# Fitting a nanobody to a U-box protein

Let's begin with a tryptophan. It sits on a helix of our target, a U-box domain-containing protein from Emiliania huxleyi, and it is the only one in the binding site. Beside it runs a loop that offers hydrophobic side chains and backbone groups for hydrogen bonding.

Here is the target: MAVQAEERRAAEAQGPSAAAEAPAAREEEPPADFICPITTELMIDPVMAADGHAYERTAMERWLATKSTSPMTGEALEHTFLSTIHVLRRQIREWQQARA

And here is our starting binder, a nanobody: QVQLVESGGGLVQPGGSLRLSCAASGFDPRTFRILNMGWFRQAPGQGLEAVAAILVDDDFTYYADSVKGRFTISRDNSKNTLYLQMNSLRAEDTAVYYCAALFVPRSDPSKRSLYWGQGTLVTVSS

The predicted pose of the binder on its target:
């Protein structure tokens, strides 16, 4: 039962049923890789942290103001430098434009 | 199967308060964890707006500017129930409110999925 539910969750995560669609109907969800783990919103200025994961810059800066751990794993970060991920920023913008 | 079930919506006068709840169920915590939970809303004729979010293991919170100081996101000790305390409600807070949760498989944290509830209506009107 639990294993079947989890497999079904993975298969249905991309396409909520028509009967239970909660956000605006029929809009495709963005790829999860384009979504900030802190805000759950589509990233505008994606940055890479020391943990190798992408975050929205403003959200990660706020996180780092009081913490020095990974939002994804809870483990200490080797450093707090944030690098813009230009390729991801372009991919997100292209994904948005393809929907228009 | 993962379910998010919202409750607590209703009709309230301006200046009033409501408390929304969201219960997450239908998953095996040995297999995956909830990284983030949040509230979103959609007013008539508008797109989806993020309202508040909380990182489950750290209680780190994030609020939209329009609700700061009026809304409080929290979780109970069970870690699987999310709350949104809404105070000083205004007409512009009228919307369908959705709970969302970001699930991460323990076997591969880079694979994550966003799940949504069915929504609960909040109407602020005199």
């Amino acid at each position: 039962m639990a294993v079947q539910a989890e497999e079904r969750r993975a298969a249905e995560a991309q396409g909520p049923s028509a009967a239970a669609e909660a956000p605006a109907a029929r809009e495709e969800e963005p790829p999860a890789d384009f979504i900030c783990p802190i805000t759950t919103e589509l990233m505008i200025d994606p940055v890479m942290a020391a943990d190798g994961h992408a975050y929205e810059r403003t959200a990660m800066e706020r996180w780092l103001a009081t913490k020095s751990t990974s939002p994804m794993t809870g483990e200490a970060l080797e450093h707090t430098f944030l690098s813009t991920i230009h390729v991801l920023r372009r991919q997100i913008r292209e994904w948005q434009q393809a929907r228009a | 199967q993962v379910q998010l079930v919202e409750s607590g919506g209703g009709l309230v006068q301006p200046g009033g308060s409501l408390r929304l709840s969201c219960a997450a169920s239908g998953f095996d915590p040995r297999t995956f964890r909830i990284l983030n939970m949040g509230w979103f809303r959609q007013a008539p004729g508008q797109g989806l707006e993020a309202v508040a979010a909380i990182l489950v293991d750290d209680d780190f919170t994030y609020y939209a500017d329009s609700v700061k100081g009026r809304f409080t996101i929290s979780r109970d000790n069970s870690k699987n129930t999310l709350y949104l305390q809404m105070n000083s409600l205004r007409a512009e807070d009228t919307a369908v409110y959705y709970c969302a949760a970001l699930f991460v498989p323990r076997s591969d944290p880079s694979k994550r999925s966003l799940y949504w509830g069915q929504g609960t209506l909040v109407t602020v009107s005199s």

Numbering is sequential along each chain and follows no antibody scheme. Every structure and outcome here is computed, and nothing comes from a binding measurement.

Our tryptophan is target W63, and the loop includes target I35 through E41. At the start, the binder's CDR2 covers the tryptophan, while CDR1 and CDR3 form hydrogen bonds to the loop. Each trial makes replacements in the best design so far.

## Trial 1: R33K, N36F, D58T and Y62W

In CDR1, R33 hydrogen-bonds to the backbone of target M72, and N36 to that of target P37 and I38. In CDR2, D58 rests against target W63, and Y62 against target T39.

With these replaced, we have a poorer predicted binder. It cannot be placed reliably on the target, so there are no new contacts to read and no single replacement to blame.

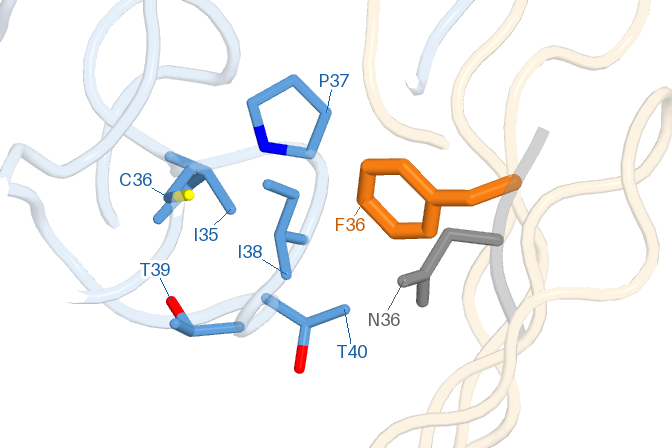
Binder N36F beside target I35 through T40, with the old side chain gray, the new one orange and target residues blue. Dashes in these pictures mark polar contacts in a single prediction; some don't hold up in repeat predictions, and the text doesn't count them.

## Trial 2: D28K, N36Y, A53W and T61Y

CDR1's D28 has no lasting contact, while N36 bonds to the target loop. In CDR2, A53 grazes target I38 and T39, and the backbone of T61 hydrogen-bonds to target R62.

Predicted affinity falls, again with no dependable arrangement. Perhaps the large rings at binder positions 36 and 53 crowd the loop, but neither is tested alone.

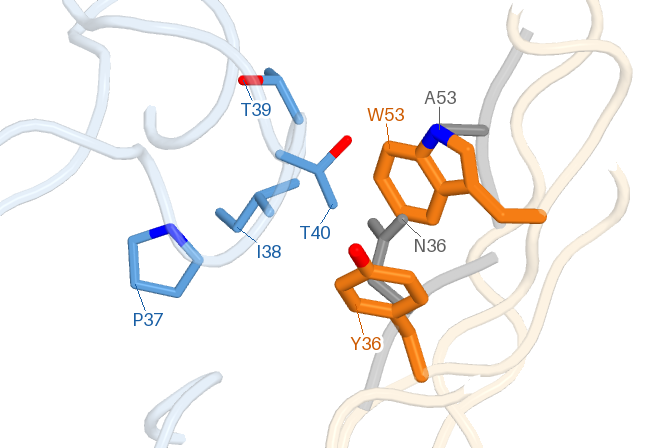
Binder N36Y and A53W beside target P37, I38, T39 and T40.

## Trial 3: F32Y, L35F, N36S and R112K

Within CDR1, F32 has no regular partner, L35 lies against target P37 and M72, and N36 holds the loop backbone. CDR3's R112 hydrogen-bonds to the backbone of target A32 and I35.

The combination is predicted to be harmful. The modelled complex is too uncertain to tell us why, and a verdict on a group need not apply to each member.

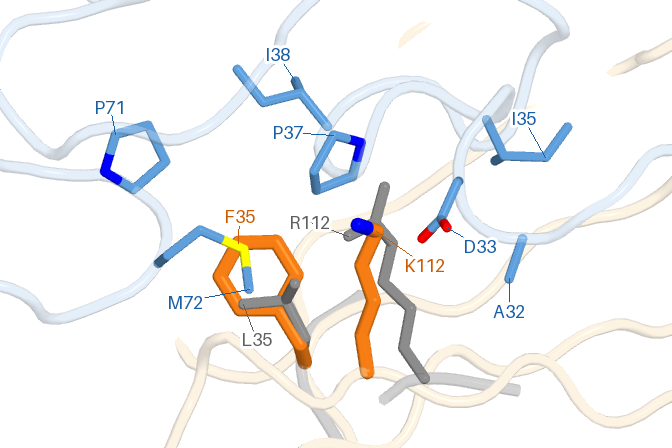
Binder R112K and L35F among target residues including A32, I35, P37 and M72.

## Trial 4: F32Y, L55A, F60M and L102F

CDR2's L55 and F60 both press against target I38 and W63, with F60 also reaching target R62 and K67. CDR3's L102 brushes target P37, and CDR1's F32 makes no consistent contact.

We get a predicted loss, without a trustworthy placement. Thinning the hydrophobic cover over target I38 and W63 is a plausible cause, though the other replacements may contribute.

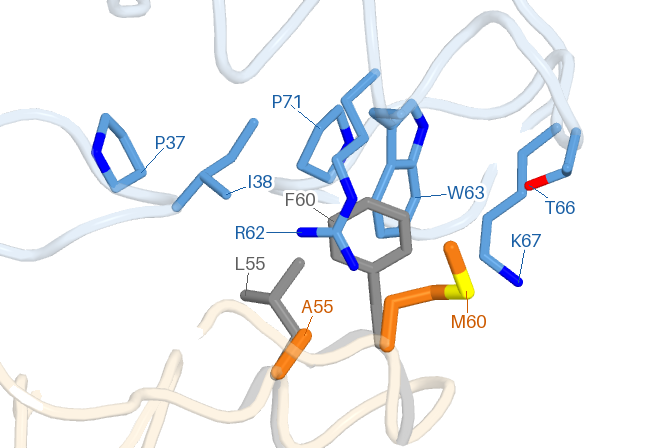
Binder F60M and L55A, overlaid on the earlier design's pose, near target I38, R62, W63 and K67.

## Trial 5: T31R

Now take T31, a CDR1 residue with no persistent contact, and make it arginine.

Predicted affinity is about unchanged, so we keep threonine. The binder shifts, and its framework Y98 leaves target P23. The arginine finds no stable partner either, which probably explains the indifference.

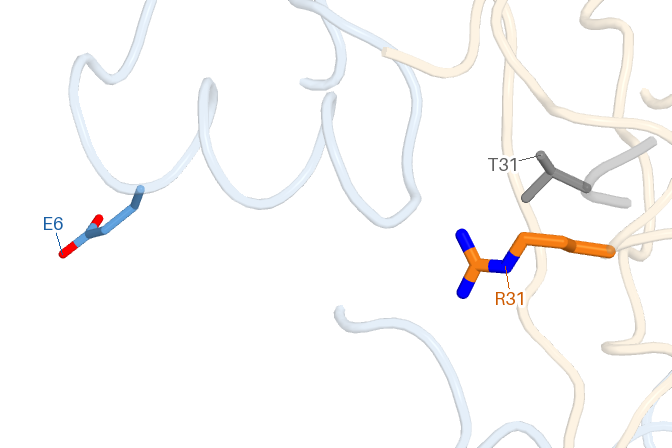
Binder T31R shown with target E6.

## Trial 6: L35F, A53V, S113T and Y115V

CDR1's L35 touches target P37 and M72, and CDR2's A53 just reaches target I38 and T39. In CDR3, S113 and Y115 have no sustained contact.

This is a poorer predicted binder, and the starting design stays. Extra bulk at binder positions 35 and 53 could be responsible, but we have no reliable complex to check that against.

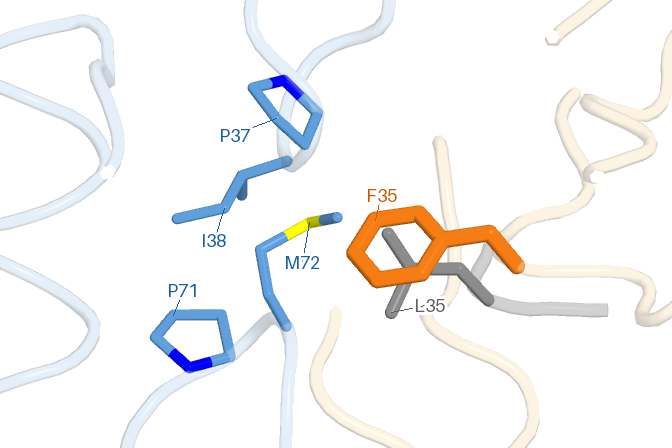
Binder L35F beside target P37, I38, P71 and M72.

## Trial 7: N36S

Here serine alone replaces N36, the CDR1 residue bonded to the backbone of target P37 and I38.

The modelled interface improves, and we carry N36S forward. Serine keeps the bond to target P37 and gives up the one to I38. The binder shifts, bringing its Y62 against target A59. A smaller polar side chain may let the surrounding surfaces settle together more comfortably. Notice that this same replacement belongs to the losing group in trial 3.

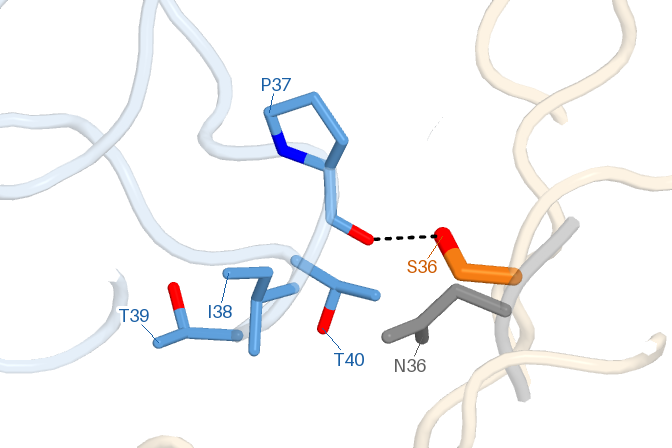
Binder N36S beside target P37, I38, T39 and T40.

## Trial 8: A53L, F60D, Y62L and R112D

In CDR2, A53 now meets target T39, F60 covers target I38, R62 and W63, and Y62 touches target T39 and A59. CDR3's R112 bonds to the backbone of target A32 and I35.

Predicted affinity falls sharply, and no credible placement emerges. The aspartates are natural suspects: one puts charge against a largely hydrophobic patch, and the other removes a hydrogen-bond donor near acidic target D33. We cannot separate their effects from the rest.

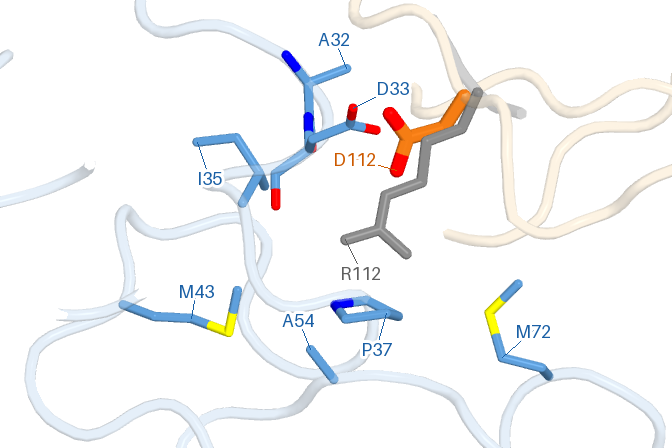
Binder R112D, overlaid on the earlier design's pose, near target A32, D33, I35 and P37.

## Trial 9: L114Y

L114 in CDR3 makes only glancing contact with target E29 and I35. It becomes tyrosine.

The result is a far better predicted binder, which becomes the best design so far. The tyrosine lies against target P30, A32, I35 and T40, and hydrogen-bonds to the T40 backbone. A broad ring with a polar tip seems to fill space that leucine leaves open.

The binder also moves. Its L102 gains contact with target I35, its R112 with target M72, and its W116 with target E27. In exchange, binder F40 leaves target T40, and hydrogen bonds disappear from binder T61 to target R62 and from binder R112 to target A32.

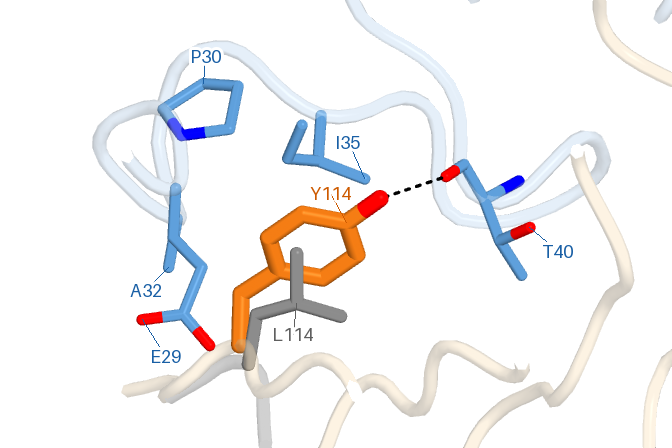
Binder L114Y among target E29, P30, A32, I35 and T40.

## Trial 10: R112K

CDR3's R112 now leans on target A32 and M72. Lysine keeps its positive charge on a smaller end group.

The replacement is predicted to be harmless, but with no clear gain it is set aside. Lysine touches the same residues, suggesting that arginine's particular end group is dispensable here.

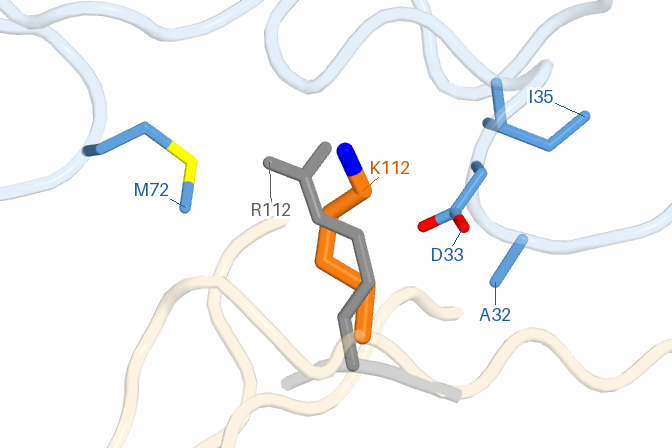
Binder R112K near target A32, D33, I35 and M72, with the old binder overlaid on the new pose.

## Trial 11: L35V, D59G, P109L and R112K

CDR1's L35 contacts target P37 and M72, while CDR2's D59 has no fixed partner. In CDR3, P109 skims target M72, and R112 meets target A32 and M72.

Predicted affinity rises, and all four replacements go forward. Binder V35 retains target M72, binder K112 retains target A32, and binder G59 remains unengaged. Binder L109 lightly touches target H53, M72 and T73. These contacts don't explain the gain. R112K alone makes little difference, and none of the others is isolated.

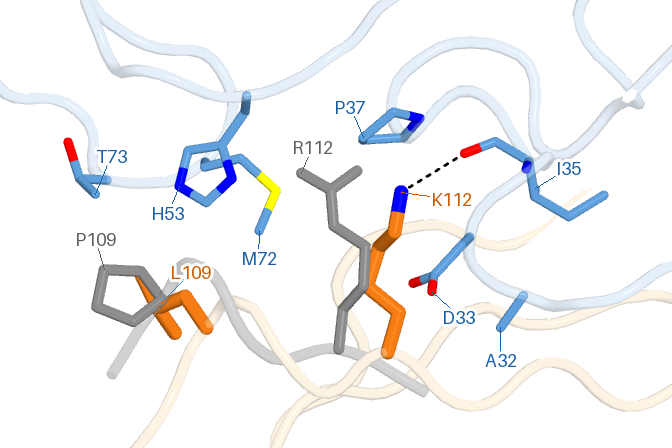
Binder R112K and P109L among target residues including A32, H53, M72 and T73.

## Trial 12: S36T

Back in CDR1, S36 hydrogen-bonds to the backbone of target P37. Threonine adds just a methyl group.

The modelled interface deteriorates, so serine stays. Threonine keeps the bond and adds contact with target T40, but binder L102 loses target I35. Since serine outperforms both asparagine and threonine, space here is probably tight.

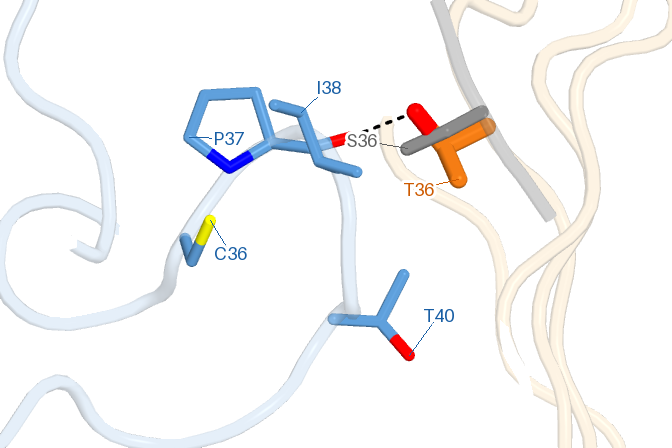
Binder S36T beside target C36, P37, I38 and T40.

## Trial 13: K112M

K112 in CDR3 rests on target A32. Methionine offers a similarly long chain without the charge.

Predicted affinity holds roughly level, and we keep lysine. Methionine also rests on target A32, so a long, flexible chain may matter more here than positive charge.

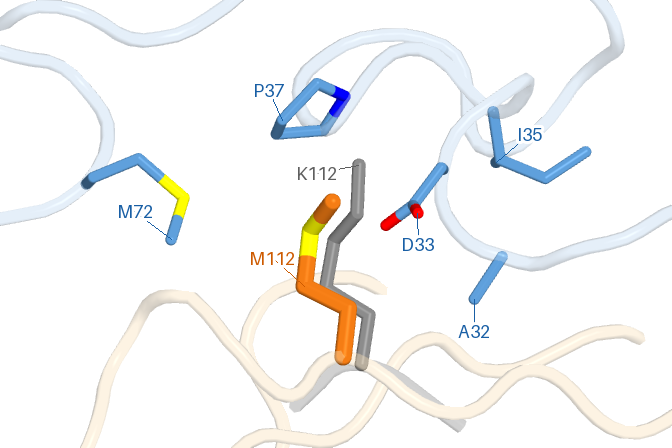
Binder K112M near target A32, D33, I35, P37 and M72.

## Trial 14: L55N, K112R, S113Y and Y114L

CDR2's L55 covers target I38 and W63. In CDR3, K112 contacts target A32, S113 grazes it, and Y114 sits among target P30, A32, I35 and T40.

The predicted loss is large, and nothing is kept. L114 makes only faint contact, and N55 loses target I38. As the binder shifts, its L102 leaves target I35, and its W116 loses target E28 and a bond to target E29.

New hydrogen bonds do form: binder N55 to target P71, binder R112 to target I35 and H53, and binder Y113 to target E12. They evidently fail to compensate. Given trial 9, removing Y114 is a likely contributor.

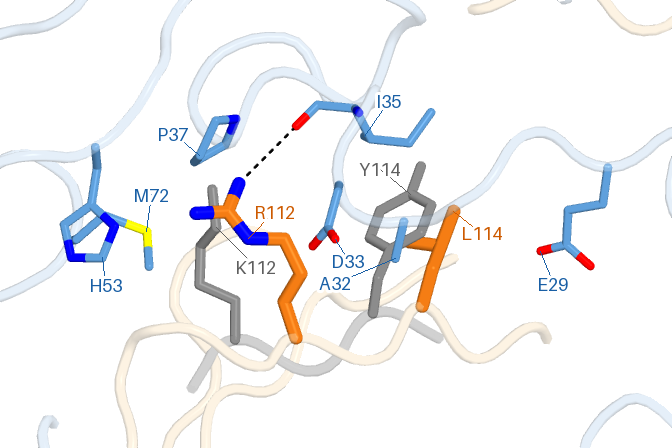
Binder K112R and Y114L among target residues including E29, A32, I35 and H53.

## Trial 15: G38P

G38, at the end of CDR1, is only just in touch with target T40. It becomes proline.

This is predicted to be very harmful, and glycine stays. Proline presses on target T40, and the shifted binder picks up contacts with target K67, P71 and T73. Meanwhile binder A53, L102 and Y114 lose target T39, I35 and P30, respectively. Proline's rigid ring may distort the binder's backbone or wedge the surfaces apart.

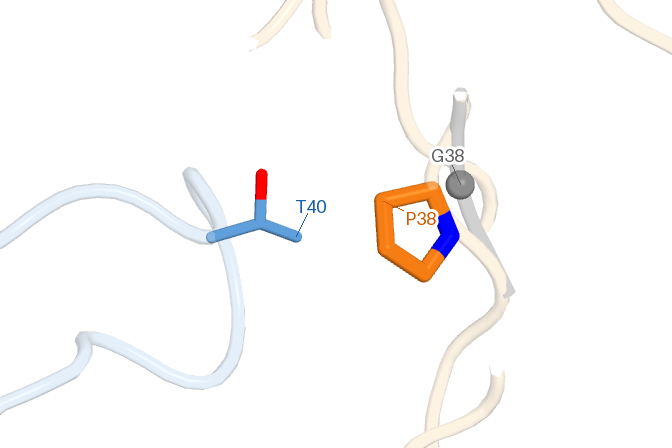
Binder G38P beside target T40, with the old binder overlaid on the new pose.

## Trial 16: D58R

CDR2's D58 touches target W63 and forms a salt bridge with target K67. Arginine reverses its charge.

We see neither a clear predicted gain nor a loss, so aspartate remains. Arginine keeps target W63 and hydrogen-bonds to the backbone of target P71, M72 and T73. Binder V35 also gains target P37, and binder L55 gains target P71. These additions may simply offset the lost salt bridge.

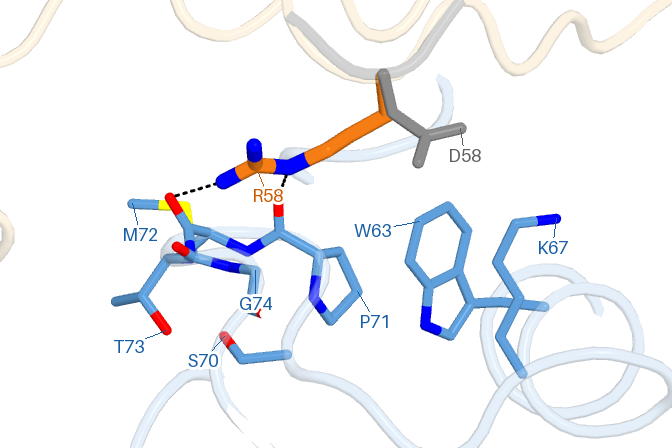
Binder D58R among target residues including W63, K67, P71, M72 and T73.

## The design with L35V, N36S, D59G, P109L, R112K and L114Y

Our overall best comes from trial 11: QVQLVESGGGLVQPGGSLRLSCAASGFDPRTFRIVSMGWFRQAPGQGLEAVAAILVDDGFTYYADSVKGRFTISRDNSKNTLYLQMNSLRAEDTAVYYCAALFVPRSDLSKKSYYWGQGTLVTVSS

It is a far better predicted binder than the starting design, and its interface is modelled with confidence.

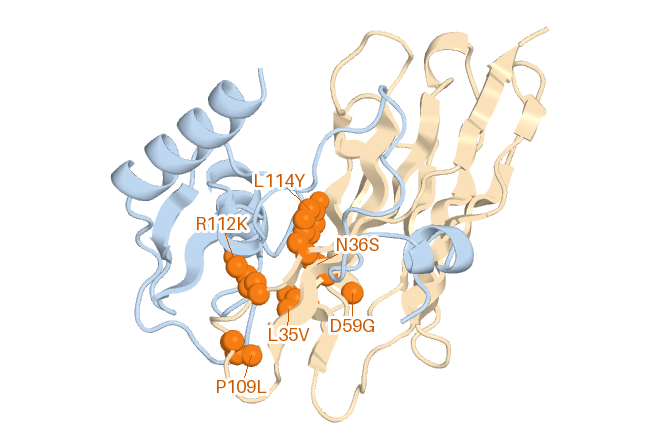
The whole final complex, with the target pale blue, the binder pale orange and side chains that differ from the start as orange spheres.

So what does this target want? Most clearly, the predictions favor tyrosine at binder position 114, with its ring against target P30, A32 and I35 and a hydrogen bond to the backbone of target T40. Close to the target loop they favor small residues: serine at binder position 36 and glycine at 38.

The favored design also keeps hydrophobic L55 and F60 over target I38 and W63, Y62 against target T39 and A59, L102 against target I35 and P37, and framework W116 along target R26 through P30, although none is tested alone. There is more freedom at binder position 112, which accepts arginine, lysine or methionine, and at 58, which accepts aspartate or arginine.

The predictions argue against extra bulk at binder position 36, proline at 38 and, less directly, small or polar residues at 55 and 60. Above all, they favor preserving the fit around the target loop over adding contacts that disturb it.